A small, acidic, cysteine-rich protein sets a binder a mixed chemical problem: charged side chains, exposed backbone and hydrophobic patches lie close together, and each calls for a different kind of partner. The target here is a LIM zinc-binding domain-containing protein from Nitrospirota, and the binder is a nanobody of 115 residues. All structures and all verdicts on binding below come from computation, with no experimental measurement behind them.

Target sequence: MKSCYFCQETEELEDWVHPETGLRLFFCGDCFRTIVGVCAECGNILSRLDPIGVNEEGKRICYKCSAAHDMAEDDI

Starting nanobody: EVQLVESGGGLVQAGESLRLSCAASGSISGIRLMGWYRQPPGKQREGVAAINKHGHRLYAESVKGRFAISKANAKNTVYLQMNSLRPEDTAVYYCKVFLKDGDYWGQGTQVTVSS

The two are predicted to dock like this:
């Protein structure tokens, strides 16, 4: 049974194709409207409701990838 | 230069299982994603499953619950466990690796599921 990738809702789903992998995913209308792209460094789906970072090339990255950059810089 | 070595394909009967492996070697600059794709006879290539460097997994709806993607980071290897195989899973299966400096495809391995 199809379910929303983010919240597991099963009704009135929108389909969305991941721009890098080509995989078709499904989202309820509310979650679908939050999608802003994918992480440039790991491909995670980015929601405007979550923290979003920017890498040195100016591309959006997910919180996990952003945190990894901060940890590496602190190791200097 | 990156080389991908796929293995594990073959001929099986419906309901049986196979495990595909894909090992990446060479100048590995950092793997962002690894994935499996398939091209059924006479059809376009389609995505099957992907796993990113954080372990987050994506599946095509047609294989969800039957296939499982995994990886061994120390070996730069991705696996696809294919359970409850059906004749419509018959395809050439390709691995793809997404690096910081580019994307690379494997040569493909044939999976044939007979009824």
């Amino acid at each position: 049974m199809k379910s929303c990738y983010f919240c597991q809702e099963t009704e009135e789903l929108e389909d969305w194709v991941h721009p890098e992998t080509g995989l078709r995913l499904f989202f309820c209308g509310d979650c679908f409207r939050t999608i802003v792209g994918v992480c440039a460094e790991c491909g995670n789906i980015l929601s405007r409701l979550d923290p979003i970072g920017v890498n040195e090339e100016g591309k959006r990255i997910c919180y996990k990838c952003s945190a990894a950059h901060d940890m590496a810089e602190d190791d200097i | 230069e990156v080389q991908l070595v796929e293995s594990g394909g073959g001929l099986v009967q419906a309901g049986e299982s196979l495990r595909l492996s894909c090992a990446a070697s060479g100048s590995i600059s950092g793997i962002r994603l690894m994935g499996w794709y398939r091209q059924p006879p006479g059809k376009q290539r389609e995505g099957v499953a992907a796993i990113n460097k954080h372990g987050h997994r994506l599946y095509a709806e047609s294989v969800k619950g039957r296939f499982a993607i995994s990886k061994a980071n120390a070996k730069n290897t991705v696996y696809l466990q294919m359970n409850s195989l059906r004749p419509e899973d018959t395809a050439v299966y390709y691995c793809k690796v997404f690096l910081k400096d580019g994307d690379y495809w494997g040569q493909g391995t044939q999976v044939t599921v007979s009824s």

Numbering is sequential along each chain and follows no antibody scheme. Every swap is made in the nanobody, and each round is compared with the incumbent, the best design up to that point.

## Round 1: position 58

The first swap puts proline in place of Leu58, a CDR2 residue that rests against the target's Tyr5, Leu23 and Leu25. It is predicted to be harmless, and the starting design remains the incumbent. Proline reaches the same residues, which suggests that its nonpolar ring can stand in for leucine here. Elsewhere, the nanobody's Ala50 leaves the target's Thr21, and its Asp103 comes near the like-charged Glu20 of the target.

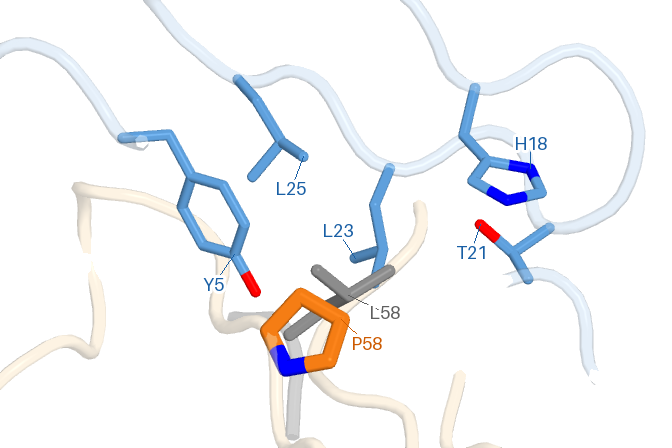
Proline in place of Leu58 near the target's Tyr5, Leu23 and Leu25, with the old side chain gray, the new one orange and target residues blue. Here and below, any dashes link polar atoms that lie close in one sampled model; some don't hold up in repeat predictions, and the text doesn't count them.

## Round 2: position 50

Tryptophan goes in place of Ala50, whose methyl group in CDR2 touches the target's Thr21. The variant is inferior by the score and is dropped. No reliable model of the complex emerges, so its contacts are unknown. An indole ring may simply be too large for the space beside Thr21.

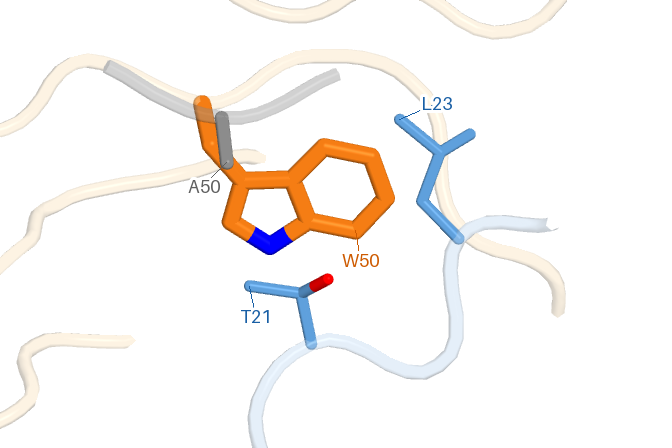
Tryptophan in place of Ala50, with the target's Thr21 and Leu23.

## Round 3: positions 50 and 52

This round combines lysine in place of Ala50 with leucine in place of Asn52. Ala50 contacts the target's Thr21, while Asn52, also in CDR2, lies against the target's Cys42 and hydrogen-bonds to its backbone and to Asn44. The pair is predicted to be very harmful, and the binding mode becomes uncertain. Leucine cannot make the amide's hydrogen bonds, and lysine may bury a charge; either could be responsible.

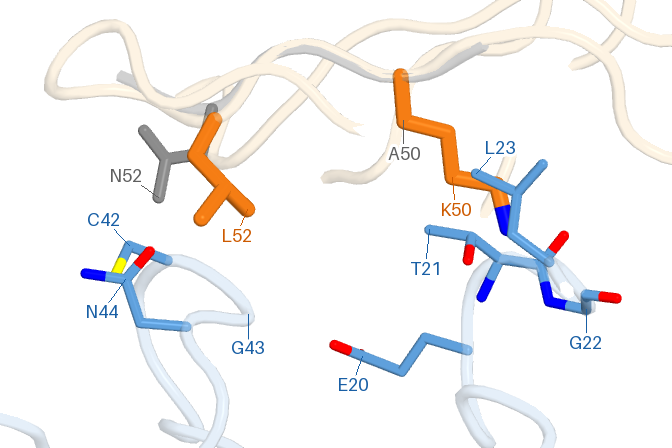
Lysine in place of Ala50 and leucine in place of Asn52, laid onto the earlier design's pose near the target's Thr21, Cys42 and Asn44.

## Round 4: positions 33 and 54

The swaps are tyrosine in place of Leu33 and lysine in place of His54. Leu33 in CDR1 touches the target's Thr21 and Cys42, and His54 in CDR2 lies against the target's Cys42, Lys64 and Cys65. By the score, the result is far inferior. The nanobody cannot be placed with confidence. Crowding by tyrosine is one possible cause, and repulsion between the new lysine and the target's Lys64 is another.

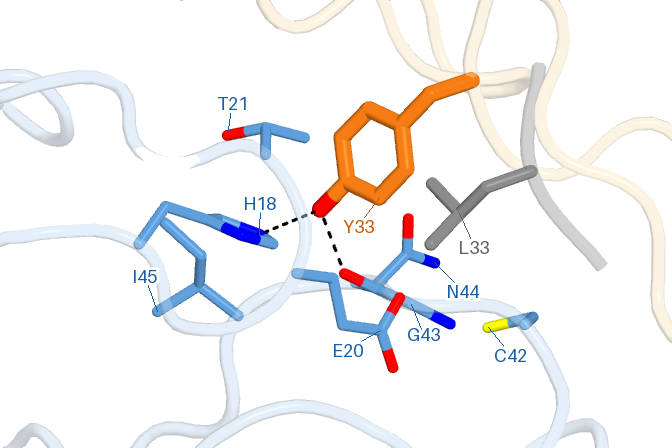
Tyrosine in place of Leu33, with the target's Glu20, Thr21 and Cys42 among the residues drawn.

## Round 5: positions 32, 58 and 59

Here the nanobody carries tyrosine in place of Arg32, glycine in place of Leu58 and threonine in place of Tyr59. Arg32 in CDR1 forms a salt bridge with the target's Glu20, hydrogen-bonds to the Ala40 backbone and leans on Glu41. Leu58 covers the target's Tyr5, Leu23 and Leu25, and Tyr59 in CDR2 only grazes those leucines. The combination is predicted to be severely harmful, leaving no dependable pose. It removes both a charge partner and a hydrophobic side chain, and their shares of the loss cannot be separated.

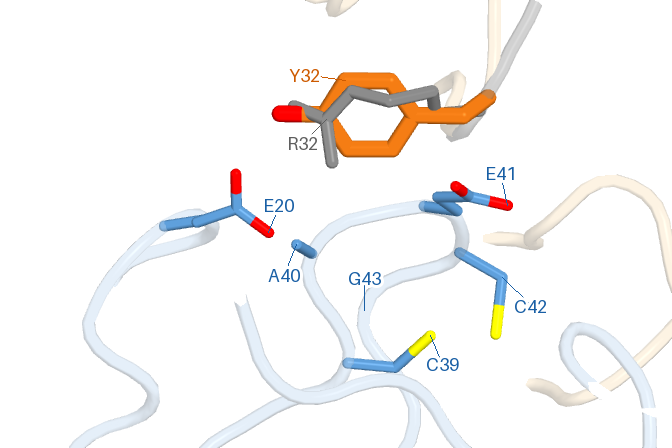
Tyrosine in place of Arg32, laid onto the earlier design's pose near the target's Glu20, Ala40 and Glu41.

## Round 6: positions 50 and 98

Methionine in place of Ala50 comes with tyrosine in place of Phe98. Both original residues touch the target's Thr21, and Phe98, in CDR3, also touches Glu20. Together the swaps are predicted to be harmless, though they do not displace the incumbent.

Tyrosine keeps the phenylalanine's contacts, and methionine adds the target's Leu23, perhaps fitting because it is flexible. The nanobody's Arg57 backbone gains a hydrogen bond to the target's Tyr5, and the nanobody's Lys64 gains one to the target's Ser3. These gains may be offset as Asn52 loses its bond to the target's Asn44 and Leu58 loses contact with Leu23.

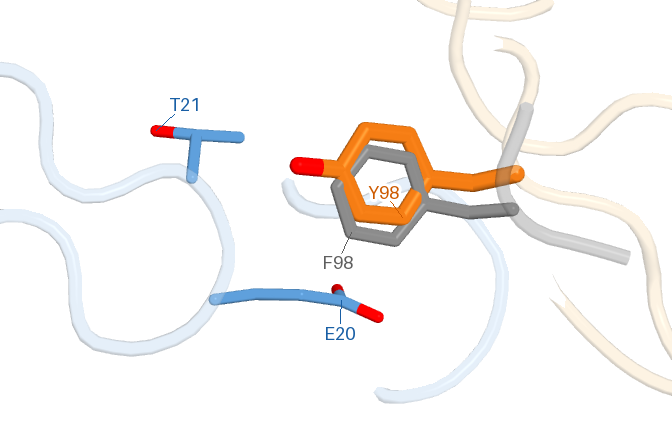
Tyrosine in place of Phe98, with the target's Glu20 and Thr21.

## Round 7: position 98

The single swap is tryptophan in place of Phe98, which lies against the target's Glu20 and Thr21. It is predicted to be helpful, and the variant becomes the incumbent. Trp98 rests on Thr21 alone, and the nanobody's Arg57 backbone bonds to the target's Tyr5, while the Ala50 contact with Thr21 and the Asn52 bond to Asn44 disappear. The contacts do not clearly explain the gain, although the broader ring may cover Thr21 better.

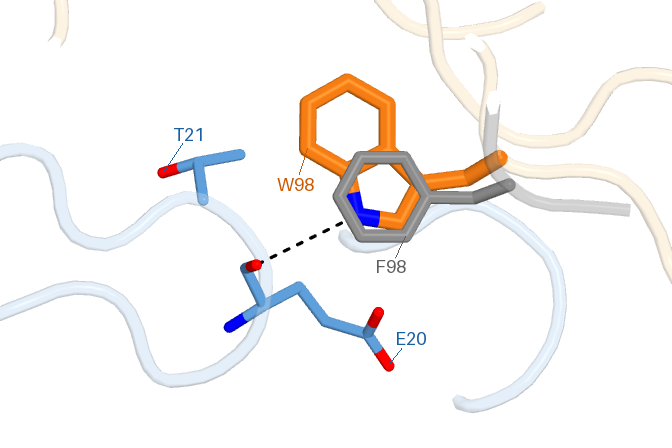
Tryptophan in place of Phe98, with the target's Glu20 and Thr21.

## Round 8: position 56

Serine goes in place of His56, a CDR2 residue that both touches and hydrogen-bonds to the target's Asn44 in the incumbent. The variant is superior by the score and is carried forward. Serine keeps the hydrogen bond, and the nanobody's Asn52 recovers its own bond to Asn44. A smaller polar side chain probably leaves room for both to engage the same amide.

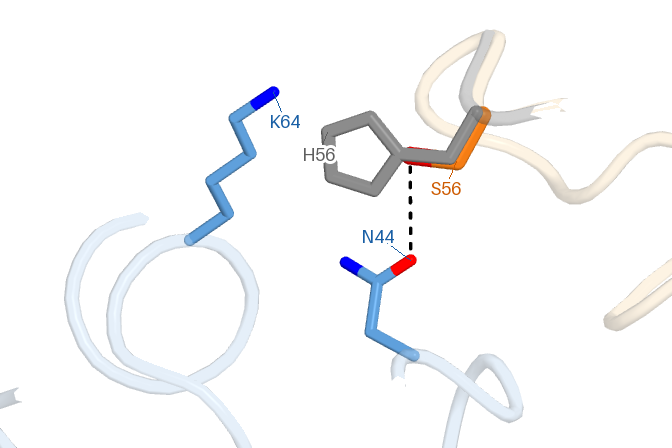
Serine in place of His56, with the target's Asn44 and Lys64.

## Round 9: positions 52 and 58

This round pairs serine in place of Asn52 with proline in place of Leu58. Asn52 bonds to the target's Cys42 backbone and Asn44, and Leu58 now reaches the target's His18 as well as Tyr5, Leu23 and Leu25. The prediction is that the pair is very harmful.

Ser52 bonds to Asn44 but loses Cys42 altogether, and Pro58 misses His18. The nanobody's Ser56 switches from Asn44 to Tyr5, its Arg57 loses the backbone bond to Tyr5, and its Leu33 picks up the target's Gly43. Since proline is tolerated in round 1, suspicion falls on the shortened side chain at 52, although the surrounding design has changed since then.

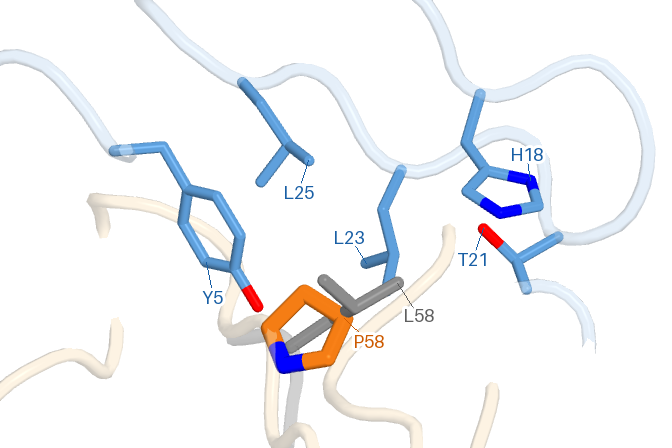
Proline in place of Leu58, with the target's Tyr5, His18, Leu23 and Leu25.

## Round 10: positions 32, 52 and 53

The swaps are lysine in place of Arg32, aspartate in place of Asn52 and arginine in place of Lys53. Arg32 engages the target's Glu20, Ala40 and Glu41, Asn52 bonds to Cys42 and Asn44, and Lys53 in CDR2 rests on Cys42. This variant is far inferior by the score, and its placement on the target is unresolved. The swaps look conservative, but lysine lacks arginine's broad array of hydrogen-bond donors, and aspartate replaces a donor with a negative charge near an acidic loop. Either change might be costly.

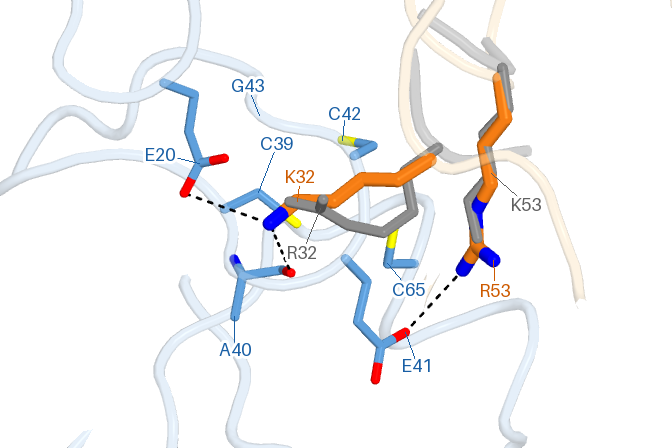
Lysine in place of Arg32 and arginine in place of Lys53, near the target's Glu20, Glu41, Cys42 and Cys65.

## Round 11: positions 52, 56 and 98

The variant has arginine in place of Asn52, tyrosine in place of Ser56 and phenylalanine in place of Trp98. Asn52 and Ser56 share the target's Asn44, Asn52 also holds Cys42, and Trp98 covers Thr21. The set is predicted to be strongly harmful, with no trustworthy model of the complex. Phenylalanine at 98 is compatible with a defined pose in the starting design, so crowding by the two large residues around Asn44 seems the likelier cause.

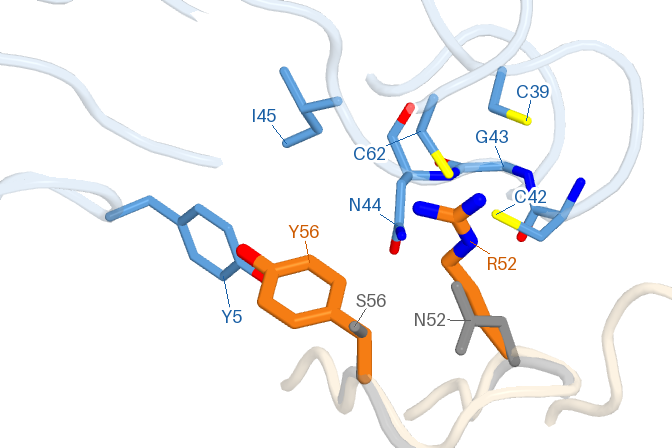
Arginine in place of Asn52 and tyrosine in place of Ser56, laid onto the earlier design's pose near the target's Cys42 and Asn44.

## Round 12: position 59

Asparagine goes in place of Tyr59, which makes only glancing contact with the target's Leu23 and Leu25. The swap is predicted to be harmful and is not kept. Asn59 still brushes Leu25, and so small a change in contacts does not explain the result. The tyrosine may instead support the nanobody's own structure beside position 58.

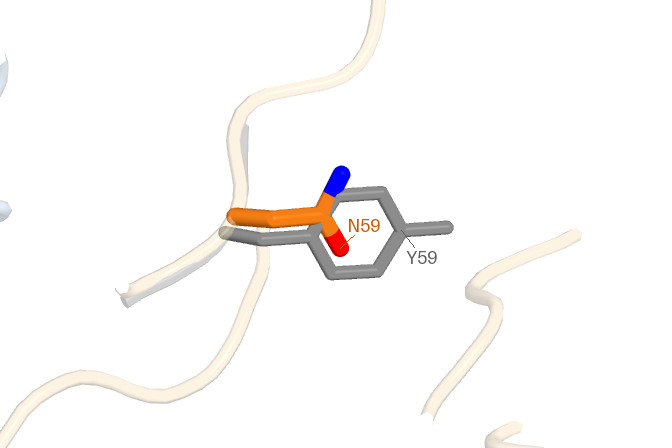
Asparagine in place of Tyr59, with no target residue close enough to be drawn.

## Round 13: positions 33, 58 and 100

This round brings isoleucine in place of Leu33, isoleucine in place of Leu58 and phenylalanine in place of Lys100. In the incumbent, Leu33 touches the target's Cys42, Leu58 spans Tyr5, His18, Leu23 and Leu25, and Lys100 in CDR3 has no consistent partner. Superior by the score, the variant takes over with all three swaps.

Ile33 contacts the target's Thr21 as well as Cys42, Ile58 keeps all of leucine's partners, and Phe100 settles against Glu41. Closer nonpolar packing is a plausible reason, but no single swap can be credited.

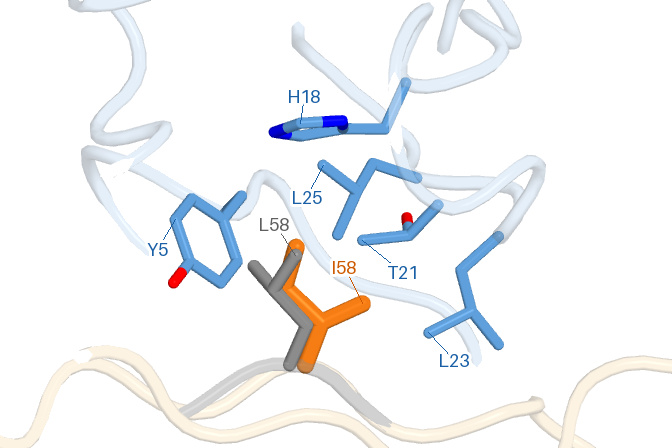
Isoleucine in place of Leu58, with the target's Tyr5, His18, Leu23 and Leu25.

## Round 14: position 98

The swap is asparagine in place of Trp98, the ring that covers the target's Thr21. It is predicted to be very harmful. Asn98 only skims the target's Glu20, and the nanobody's Ile33 loses Cys42. The nanobody's Tyr37 and Ala50 now lie against Thr21, and its Lys96 bonds to the Glu20 backbone, but these contacts do not compensate. With phenylalanine and tyrosine both accommodated earlier, the position appears to need a large, flat side chain.

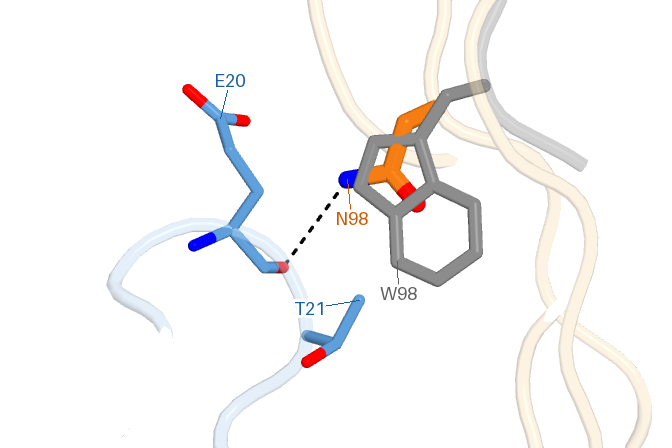
Asparagine in place of Trp98, with the target's Glu20 and Thr21.

## Round 15: positions 53 and 57

Isoleucine in place of Lys53 is combined with threonine in place of Arg57, both in CDR2. Lys53 rests on the target's Cys42, and Arg57 bonds to the target's Tyr5 through its backbone. The pair is predicted to be helpful, and both swaps enter the incumbent. The new residues make the same contacts as the old, so the contacts leave the gain unexplained. Neither charge had a salt-bridge partner on the target, and shorter, branched side chains may do the same work with less flexibility.

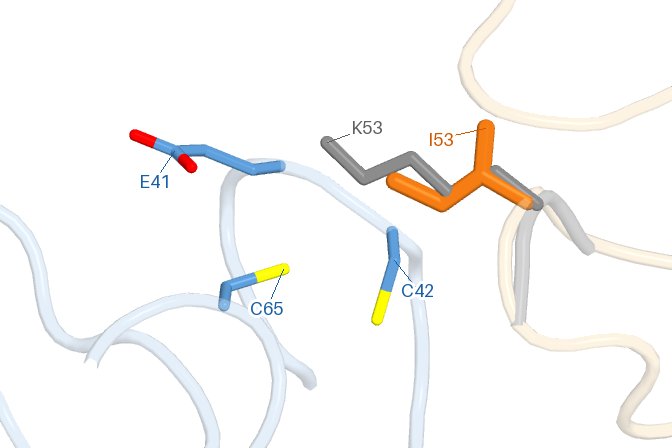
Isoleucine in place of Lys53, with the target's Glu41, Cys42 and Cys65.

## Round 16: position 58

Valine goes in place of Ile58, which spans the target's Tyr5, His18, Leu23 and Leu25. The result is inferior by the score, and isoleucine stays. Valine, one carbon smaller, keeps the other contacts but falls short of His18, which probably accounts for the loss. Proline also misses His18 in round 1 without penalty, but the leucine it replaces there does not reach His18 either.

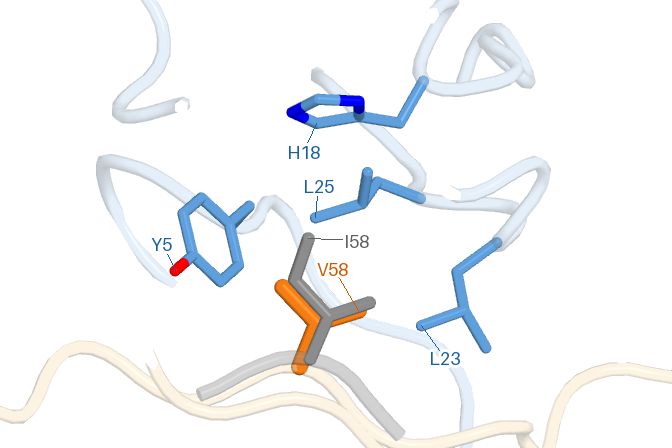
Valine in place of Ile58, with the target's Tyr5, His18, Leu23 and Leu25.

## Round 17: positions 50, 56 and 100

The swaps are isoleucine in place of Ala50, tyrosine in place of Ser56 and histidine in place of Phe100. Ala50 lightly touches the target's Thr21 and Leu23, Ser56 bonds to Asn44, and Phe100 lies on Glu41. Taken together, they are predicted to be harmful.

Ile50 presses on Thr21 while the nanobody's Ile33 loses it, and His100 finds no stable contact. Tyr56 lies against the target's Asn44 and Lys64 and hydrogen-bonds to that lysine, but neither it nor Asn52 now bonds to Asn44. The added bulk seems to gain contacts at the expense of established ones, though no swap is isolated.

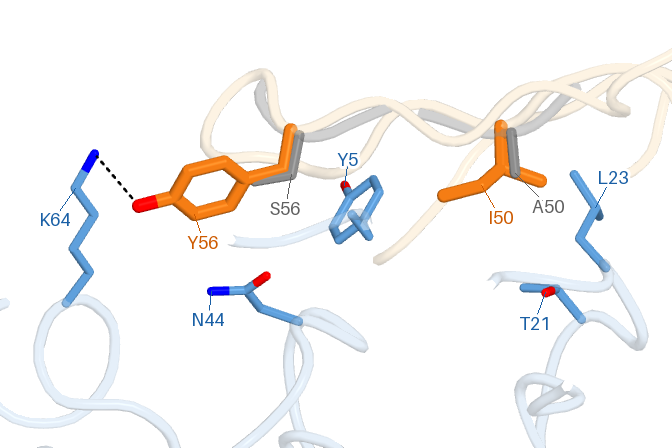
Tyrosine in place of Ser56 and isoleucine in place of Ala50, near the target's Thr21, Leu23, Asn44 and Lys64.

## Round 18: position 100

The variant carries valine in place of Phe100, whose ring rests on the target's Glu41. This swap is predicted to be harmless, and the incumbent stands. Valine makes no lasting contact with the target, so the ring's contact with Glu41 appears to contribute little. By inference, the gain in round 13 does not depend on that contact.

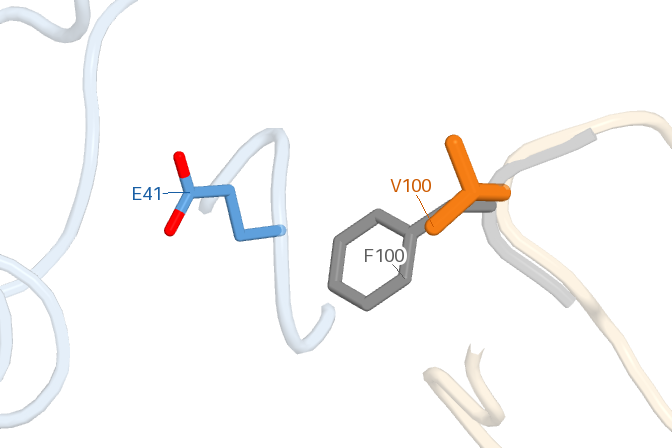
Valine in place of Phe100, with the target's Glu41.

## Round 19: positions 32, 58 and 59

The swaps are tyrosine in place of Arg32, valine in place of Ile58 and aspartate in place of Tyr59. Arg32 pairs with the target's Glu20 and bonds to the backbone of Ala40 and Glu41. Ile58 covers the patch around the target's Leu23, and Tyr59 just brushes Arg24. By the score the variant is far inferior, and no convincing pose is found. Valine at 58 and loss of Tyr59 are each unfavorable on their own, and removing the salt bridge probably adds to the cost.

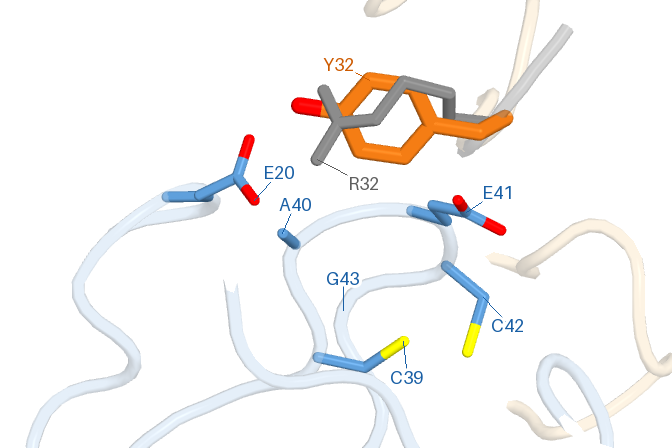
Tyrosine in place of Arg32, laid onto the earlier design's pose near the target's Glu20, Ala40 and Glu41.

## The resulting design

The best design is the one from round 15. It carries Ile33, Ile53, Ser56, Thr57, Ile58, Trp98 and Phe100, is far superior to the starting nanobody by the score, and has a confidently modelled interface.

Final nanobody: EVQLVESGGGLVQAGESLRLSCAASGSISGIRIMGWYRQPPGKQREGVAAINIHGSTIYAESVKGRFAISKANAKNTVYLQMNSLRPEDTAVYYCKVWLFDGDYWGQGTQVTVSS

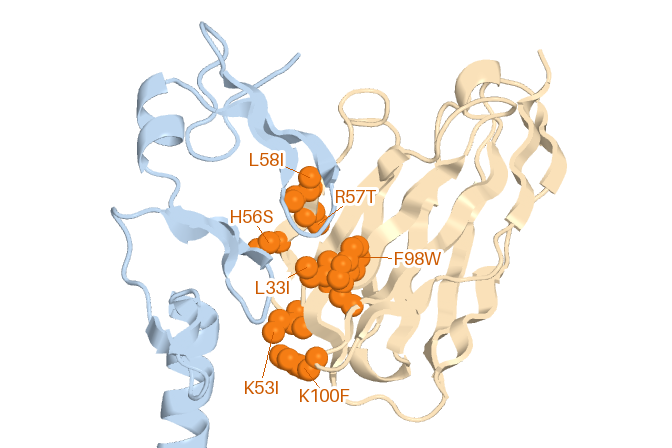
The whole final complex, with the target pale blue, the nanobody pale orange and the side chains that differ from the start as orange spheres.

## What the target wants

The predictions favor precise polar contacts around the target's Glu20 and the loop leading to Asn44. The nanobody's Arg32 supplies a salt bridge and backbone hydrogen bonds, Asn52 links Cys42 to Asn44, and a small serine at 56 shares Asn44. Every variant that replaces Arg32 or Asn52 fares much worse, although neither is ever changed alone.

Around these contacts, the predictions favor well-fitted nonpolar side chains: a large aromatic at 98 over the target's Thr21, best tryptophan among those tried, and isoleucine or leucine at 58, long enough to reach His18 from the patch of Tyr5, Leu23 and Leu25. Ile33, Ile53 and His54 surround the target's Cys42, and position 57 binds Tyr5 through its backbone. The framework contributes Tyr37, bonded to the target's Thr21 backbone, and Glu61, against its Lys2 and Phe26. Position 100 has some latitude.

The predictions disfavor tryptophan at 50, a small polar residue at 98, valine at 58 and replacement of Tyr59, despite its faint contact with the target. Less certainly, they also argue against bulk at 52 and 56, where it risks the hydrogen bonds to the target's Asn44.